# Mutations in a minibinder designed against a Fibrobacter PD-(D/E)XK nuclease family transposase

Target sequence: MEKVGQFSRLENLHVVSFQFFDAFRESPNYRHKVQLRNQEQRVYFERQTVTLIEVNKFLKQKEKFEGDNSRIAQWLRAIDTLNREADFSEFATDPVFKVLQNEVKLCNFSARYMRCELMKDFDEAWLKHRTACEIAKMLLEQGKLSVAEISAVTKLSEKEISEL

Starting binder sequence: MALIIKVTYKDDDDDDDDDDDDDDKKKVLEITPTLNGKKVTVDELKKLAKESRKRSPILIVLMVFVIFEQYKGDKDLIFKFLKSLS

Computed backbone of the complex, before any changes:
Amino acid sequence: MEKVGQFSRLENLHVVSFQFFDAFRESPNYRHKVQLRNQEQRVYFERQTVTLIEVNKFLKQKEKFEGDNSRIAQWLRAIDTLNREADFSEFATDPVFKVLQNEVKLCNFSARYMRCELMKDFDEAWLKHRTACEIAKMLLEQGKLSVAEISAVTKLSEKEISEL
Amino acid sequence: MALIIKVTYKDDDDDDDDDDDDDDKKKVLEITPTLNGKKVTVDELKKLAKESRKRSPILIVLMVFVIFEQYKGDKDLIFKFLKSLS
């Protein structure tokens, strides 16, 4: 419960939600101001603003919003341009967007590098090999099978098993 | 997937404030990012961006980081951004 009547400065709340789904599929708009209202349509909390941004709706319909020169539309276009790795020069004159470009480079490795790292984790042959090694370790710890028997079950070489 | 930015601030006070020399620097914009309803740090967002297979969520997360880290001391820029959403 907020204190009222203390002659302190009133607190403002802005909630901005970037959503990758269409909450209002029937609406032609991608930006929605949401307010709590009573049955007489009067706003209950005037200092509280909730804004929903339907990112996918904007990006799927870029031509429709081509005349929208708002700052949020500029952000969404800049993000889309960076995501597509397209020419960013029109945005790079703005210091904020230049910082965004640099942060994307630092955090989001090139598609080639990231693909290599992800493929290493999801390579079926590599995953099967790692699983086989884990099984061999368990069988070695039990001490009931010879190295040759463990090799036959896991399909690992006896050398690979010895290096576990 | 939803990224939510909660921004809390107090209106400017016209009165001259004689509290402390250091306390007038504590006029604070509080910004709290959440991902799918969960509070997240900037370092967690960077890690998620680095590990993501999809570029669009990564870039949106980085937009939050850029706004919060580079311009959090620039209240005019932050308020212009918020105003553009209305």

The target is a PD-(D/E)XK nuclease family transposase from Fibrobacter, possibly a single domain of the protein. The site includes a strand running from Asn12 to Gln19, flanked by loop residues such as Glu11 and Phe20. It also takes in a largely hydrophobic helical surface bearing Ile72, Trp75, Ile79, Leu100 and Val104.

All structures and effects on binding described here are computed, and none has been tested by experiment. Each variant is compared with the template, the best design up to that point. The first template is the 86-residue starting binder, for which no reliable binding pose is predicted.

## I58K and L59S

In terms of predicted binding, I58K with L59S is neither a gain nor a loss relative to the template. Both mutations replace a hydrophobic side chain in the binder's second helix with a polar one. The binder has no well-defined position on the target before or after, so no contacts can be assigned. Neither mutation is kept.

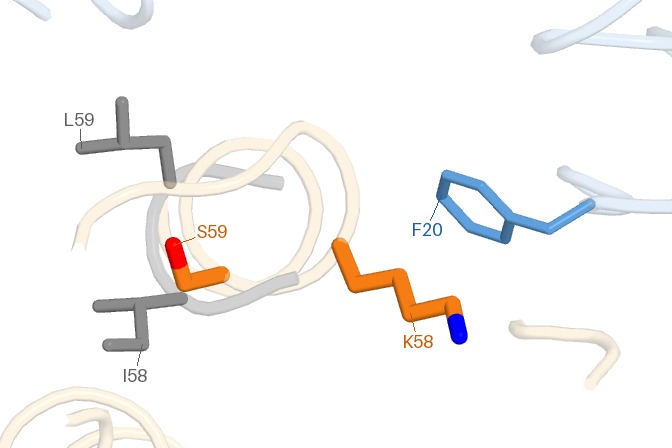
I58K and L59S near target Phe20, with the old binder overlaid on the new pose, old side chains in gray, new ones in orange and target residues in blue. Throughout, dashed lines are the polar contacts of just the one model drawn; the text counts only contacts that most of the models share.

## L3F and T8R

The L3F and T8R variant is predicted to be beneficial. Both positions lie in the binder's first strand, and the complex now has a defined pose. Binder Phe3 forms a backbone hydrogen bond with target Phe18 and also rests against that residue, while binder Arg8 forms a salt bridge with target Glu11.

An aromatic contact at one end and a charge pair at the other plausibly hold the binder strand in register with the target strand, although this variant cannot separate their contributions. It becomes the template.

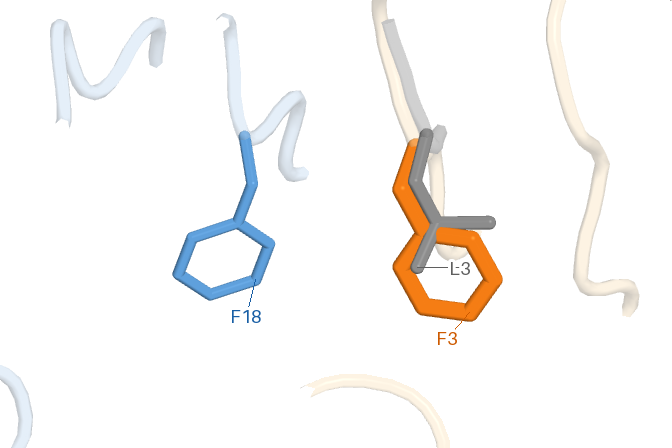
L3F beside target Phe18, with the old binder overlaid on the new pose.

## A2Q

The A2Q mutant looks like an improvement in predicted binding. Ala2, in the binder's first strand, only grazes target Ser17, Phe18 and Gln19. Gln2 hydrogen-bonds to Ser17 and lies against target Gln19 and Phe21.

The longer side chain and its amide appear to suit this partly polar surface, and to outweigh the loss of a hydrogen bond between binder Asp11 and target Asn12. A2Q joins the template.

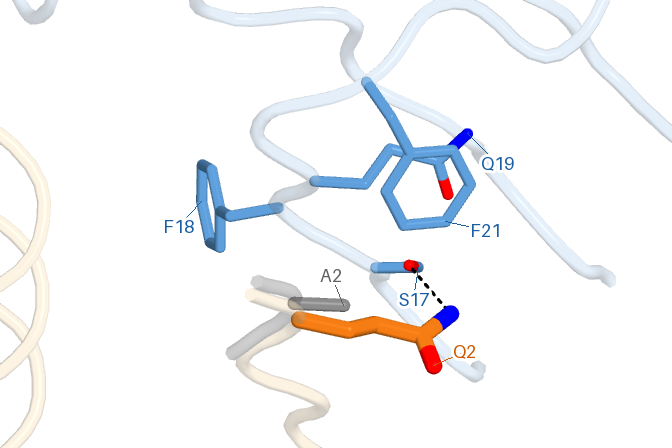
A2Q with target Ser17, Phe18, Gln19 and Phe21.

## V64I and L85P

With V64I and L85P, the binder is expected to bind about as strongly as the template. In its second helix, Val64 contacts target Trp75, whereas Ile64 contacts target Phe18. In its third helix, Leu85 sits against target Val16, Thr51 and Ile72, whereas Pro85 meets Ser70.

The pose shifts. Binder Arg8 loses its salt bridge with target Glu11, while binder Lys46 gains one with target Glu103. Gains and losses may roughly cancel, and the template is unchanged.

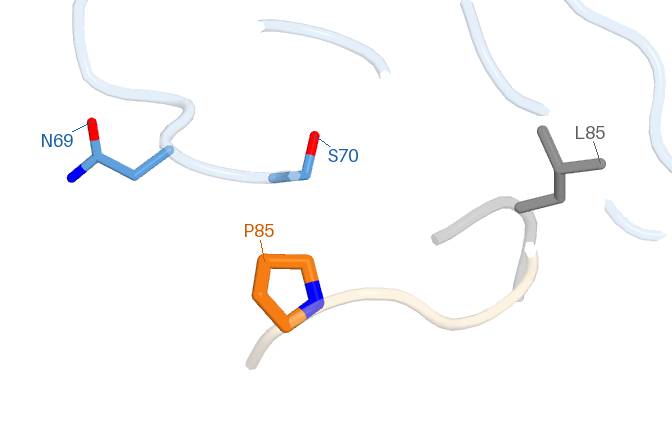
L85P near target Asn69 and Ser70, with the old binder overlaid on the new pose.

## Y9L and R53Q

Y9L with R53Q is, in short, predicted to be far worse. Leu9, in the binder's first strand, preserves the backbone hydrogen bond and packing that Tyr9 has with target Asn12. In a binder loop, Arg53 has no persistent partner, whereas Gln53 touches target Tyr113.

These local contacts do not explain the drop. The pose moves, however, separating binder Met63 from target Val104 and binder Ile67 from target Leu100, which may contribute. Neither mutation can be singled out, and both are discarded.

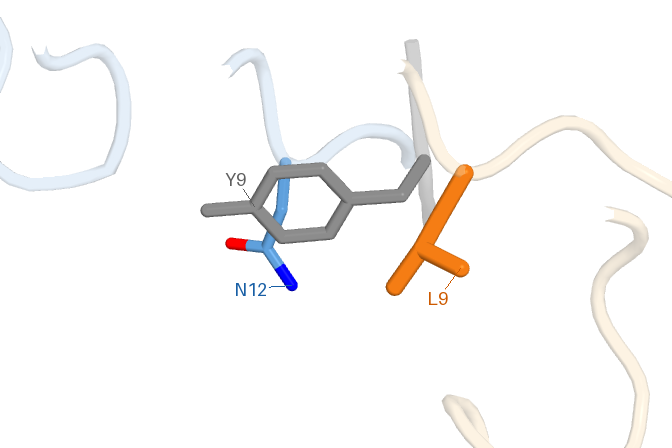
Y9L beside target Asn12, with the old binder overlaid on the new pose.

## I5N and I58T

For predicted binding, I5N with I58T is a large step backward from the template. Binder Ile5 lies in the middle of the first strand, its backbone hydrogen-bonded to target Val16. Binder Ile58, in the second helix, makes no lasting target contact.

The variant no longer adopts a reliable pose. Asparagine is polar and favors strands less than isoleucine does, so it may destabilize the pairing, but this double mutant alone cannot establish that. The template is retained.

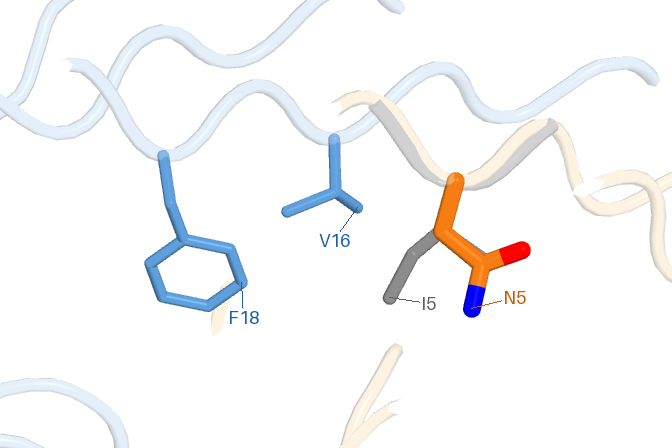
I5N near target Val16 and Phe18.

## I58T

On its own, I58T is predicted to be inconsequential. Neither isoleucine nor threonine at this position in the binder's second helix engages the target consistently. This points to I5N as the likely cause of the preceding loss, though an interaction between the two mutations remains possible. I58T is not carried forward.

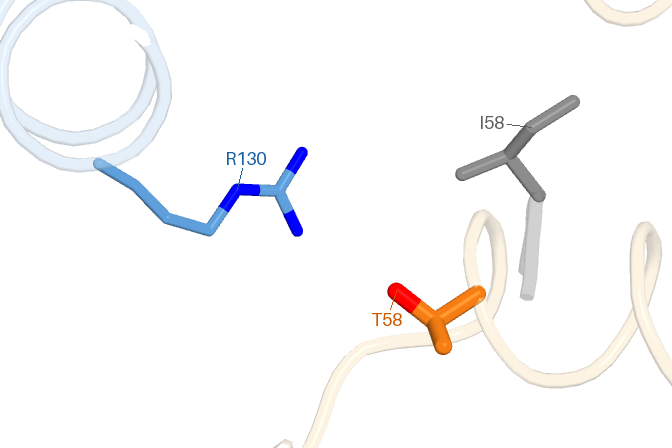
I58T near target Arg130, with the old binder overlaid on the new pose.

## R53D and P57V

The R53D and P57V mutant looks like a step backward in the models. Binder loop position 53 stays clear of the target despite the charge reversal. Val57, in the binder's second helix, contacts target Phe20 just as Pro57 does.

The pose shifts, and binder Met63, Ile67 and Phe81 lose their contacts with target Val104, Leu100 and Ile72, respectively. Either the altered charge or the loss of proline's backbone constraint could reposition the helices. Both mutations are dropped.

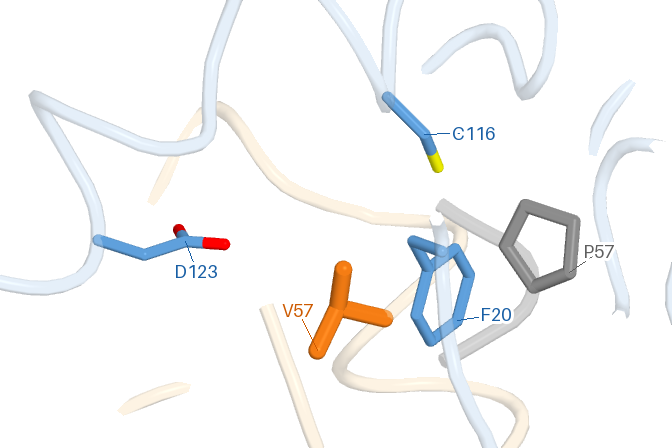
P57V with target Phe20, Cys116 and Asp123, with the old binder overlaid on the new pose.

## L82Q

A binder carrying L82Q is expected to bind less strongly. Leu82, in the binder's third helix, rests against target His14, but Gln82 finds no stable partner. Nearby, binder Phe81 loses target Ile72 and binder Leu85 loses target Thr51. A polar amide seems a poor substitute in this nonpolar cluster, and the template keeps leucine.

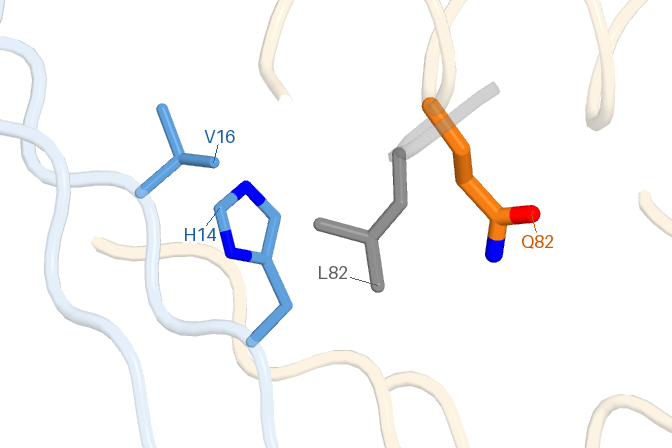
L82Q near target His14 and Val16.

## L82I

The prediction for L82I is, in a word, worse. Binder Ile82 retains the contact with target His14, yet the pose moves and binder Met63 parts from target Val104.

Hydrophobicity alone therefore seems insufficient here. Isoleucine branches closer to the backbone and is less suited to a helix, so both substitutions are consistent with a preference for leucine's shape as well as its nonpolar character. Leucine stays.

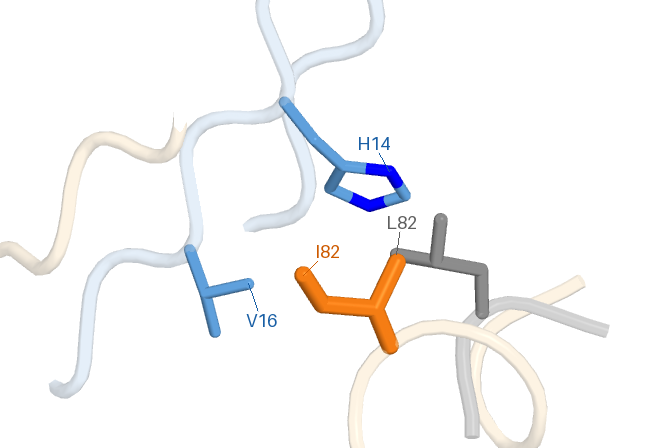
L82I near target His14 and Val16.

## F3L

In terms of modeled binding, F3L is a setback relative to the template. This reversion in the binder's first strand preserves the backbone hydrogen bond with target Phe18 but removes the packing against it. Binder Ile5 now touches Phe18 instead, and binder Met63 loses target Val104.

Because position 3 changes alone, the result indicates that phenylalanine itself contributes, probably through its broad aromatic surface. It does not reveal how much T8R adds. Phe3 is retained.

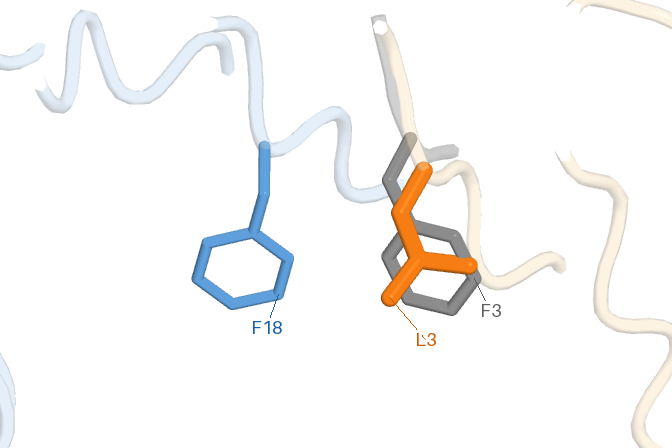
F3L beside target Phe18.

## K50R and L77A

The computed effect of K50R with L77A is negligible. In the binder's first helix, Lys50 only brushes target Cys107, whereas Arg50 lies against target Ser110. In the third helix, shortening Leu77 to alanine removes a contact with target Val96.

In the shifted pose, binder Met63 and Ile67 lose target Val104 and Leu100, but binder Leu59, Ile60 and Leu62 gain target Ile79, Phe18 and Val104, respectively. One set of hydrophobic contacts can apparently stand in for another. The template is unchanged.

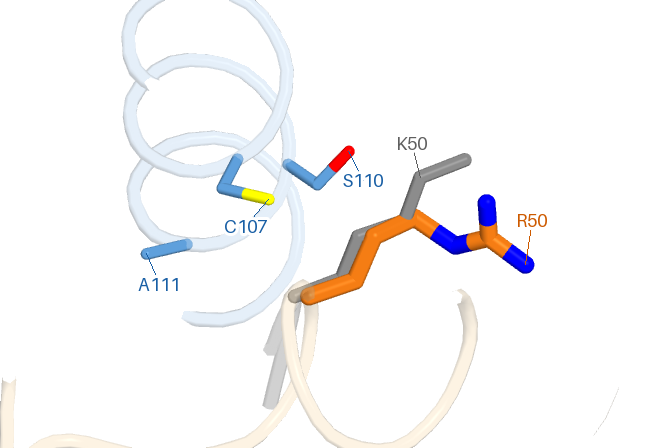
K50R near target Cys107, Ser110 and Ala111.

## K25D

The K25D mutant looks like a gain in predicted binding. Position 25 lies in a binder loop, and neither residue there makes a persistent target contact. Elsewhere, salt bridges appear between binder Lys46 and target Glu103, and between binder Lys54 and target Glu85. Binder Tyr71 and Ser84 lose contact with target Val99 and Arg71, respectively.

The new charge pairs may account for the gain, but the contacts do not show how this distant mutation produces them. K25D joins the template.

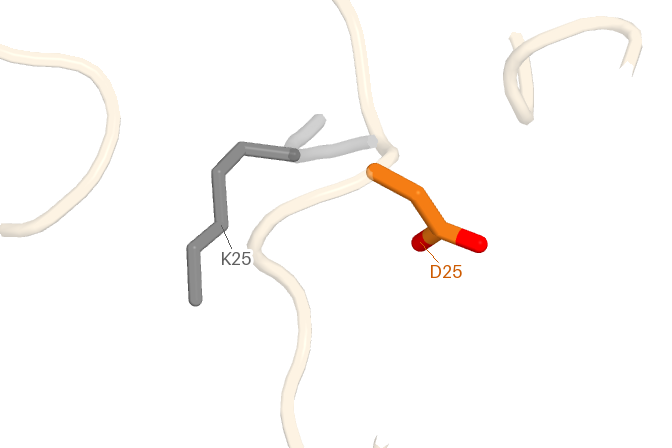
K25D, with the old binder overlaid on the new pose and no target residue close enough to draw.

## I4G and Y71V

With I4G and Y71V, the binder is expected to bind much less strongly. Ile4, in its first strand, lies against target Ser17, whereas Gly4 scarcely reaches Val16 and Ser17. Tyr71, in its second helix, hydrogen-bonds to target Arg71 and Trp75 and packs against Trp75 and Val96. Val71 keeps none of these interactions.

The pose changes, and binder Met1 and Phe3 lose their packing with target Phe20 and Phe18. Glycine probably loosens the strand, while valine lacks tyrosine's reach and hydroxyl group. Either or both could be responsible, and neither is kept.

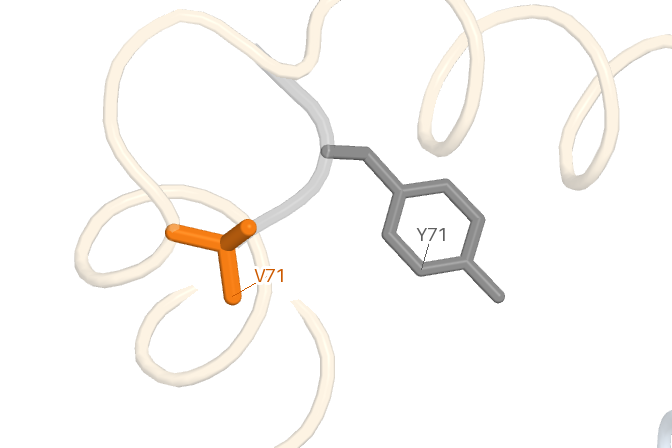
Y71V, with the old binder overlaid on the new pose and no target residue close enough to draw.

## D14P and P57A

The predicted outcome of D14P with P57A is, in brief, much worse. In a binder loop, Asp14 has no regular partner, whereas Pro14 touches target Leu10. Ala57, in the binder's second helix, still contacts target Phe20.

The pose shifts, breaking the salt bridge from binder Lys54 to target Glu85 and the backbone hydrogen bond between binder Arg55 and target Asn83. Both variants that replace Pro57 fare poorly, suggesting that proline helps position the adjacent loop and helix, but each also carries another mutation. The template is retained.

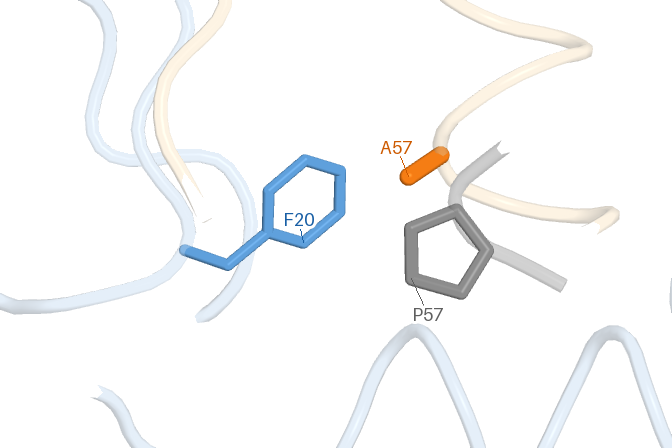
P57A beside target Phe20, with the old binder overlaid on the new pose.

## The best design

The best design carries A2Q, L3F, T8R and K25D. It is predicted to bind far better than the starting binder, and its interface is modeled with confidence.

Final binder sequence: MQFIIKVRYKDDDDDDDDDDDDDDDKKVLEITPTLNGKKVTVDELKKLAKESRKRSPILIVLMVFVIFEQYKGDKDLIFKFLKSLS

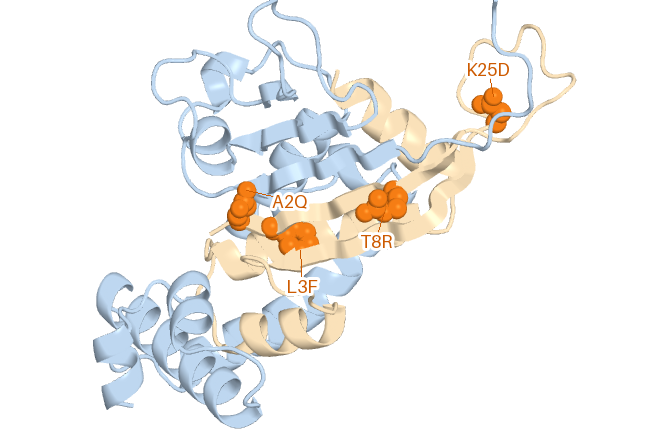
The whole final complex, with the target in pale blue, the binder in pale orange and side chains that differ from the start as orange spheres.

## What the target favors

The predictions favor a binder strand paired along the target strand, with backbone hydrogen bonds from binder positions 1, 3, 5, 7 and 9 to target Phe20, Phe18, Val16, His14 and Asn12. Single mutations support an aromatic residue at binder position 3 against target Phe18, and glutamine at position 2 to reach target Ser17. Position 5 appears to need a nonpolar, strand-forming residue.

The target's helical surface is best matched by hydrophobic side chains. Binder Ile60, Met63, Val66, Ile67, Phe68, Phe81 and Leu85 together cover target Ile72, Trp75, Ile79, Leu100 and Val104, and binder Tyr71 adds both packing and hydrogen bonds. At binder position 82, against target His14, leucine is preferred to glutamine or isoleucine.

Around the edge, the favored design pairs binder Arg8, Lys46 and Lys54 with target Glu11, Glu103 and Glu85, and binder Asp11 with target Arg47. Aspartate is preferred to lysine at binder position 25, apparently for indirect reasons.

The predictions argue against shrinking binder Phe3, replacing Leu82 or placing asparagine at position 5. Mutations of binder Ile4, Tyr9, Asp14, Arg53, Pro57 and Tyr71 also warrant caution, although their effects are seen only in pairs.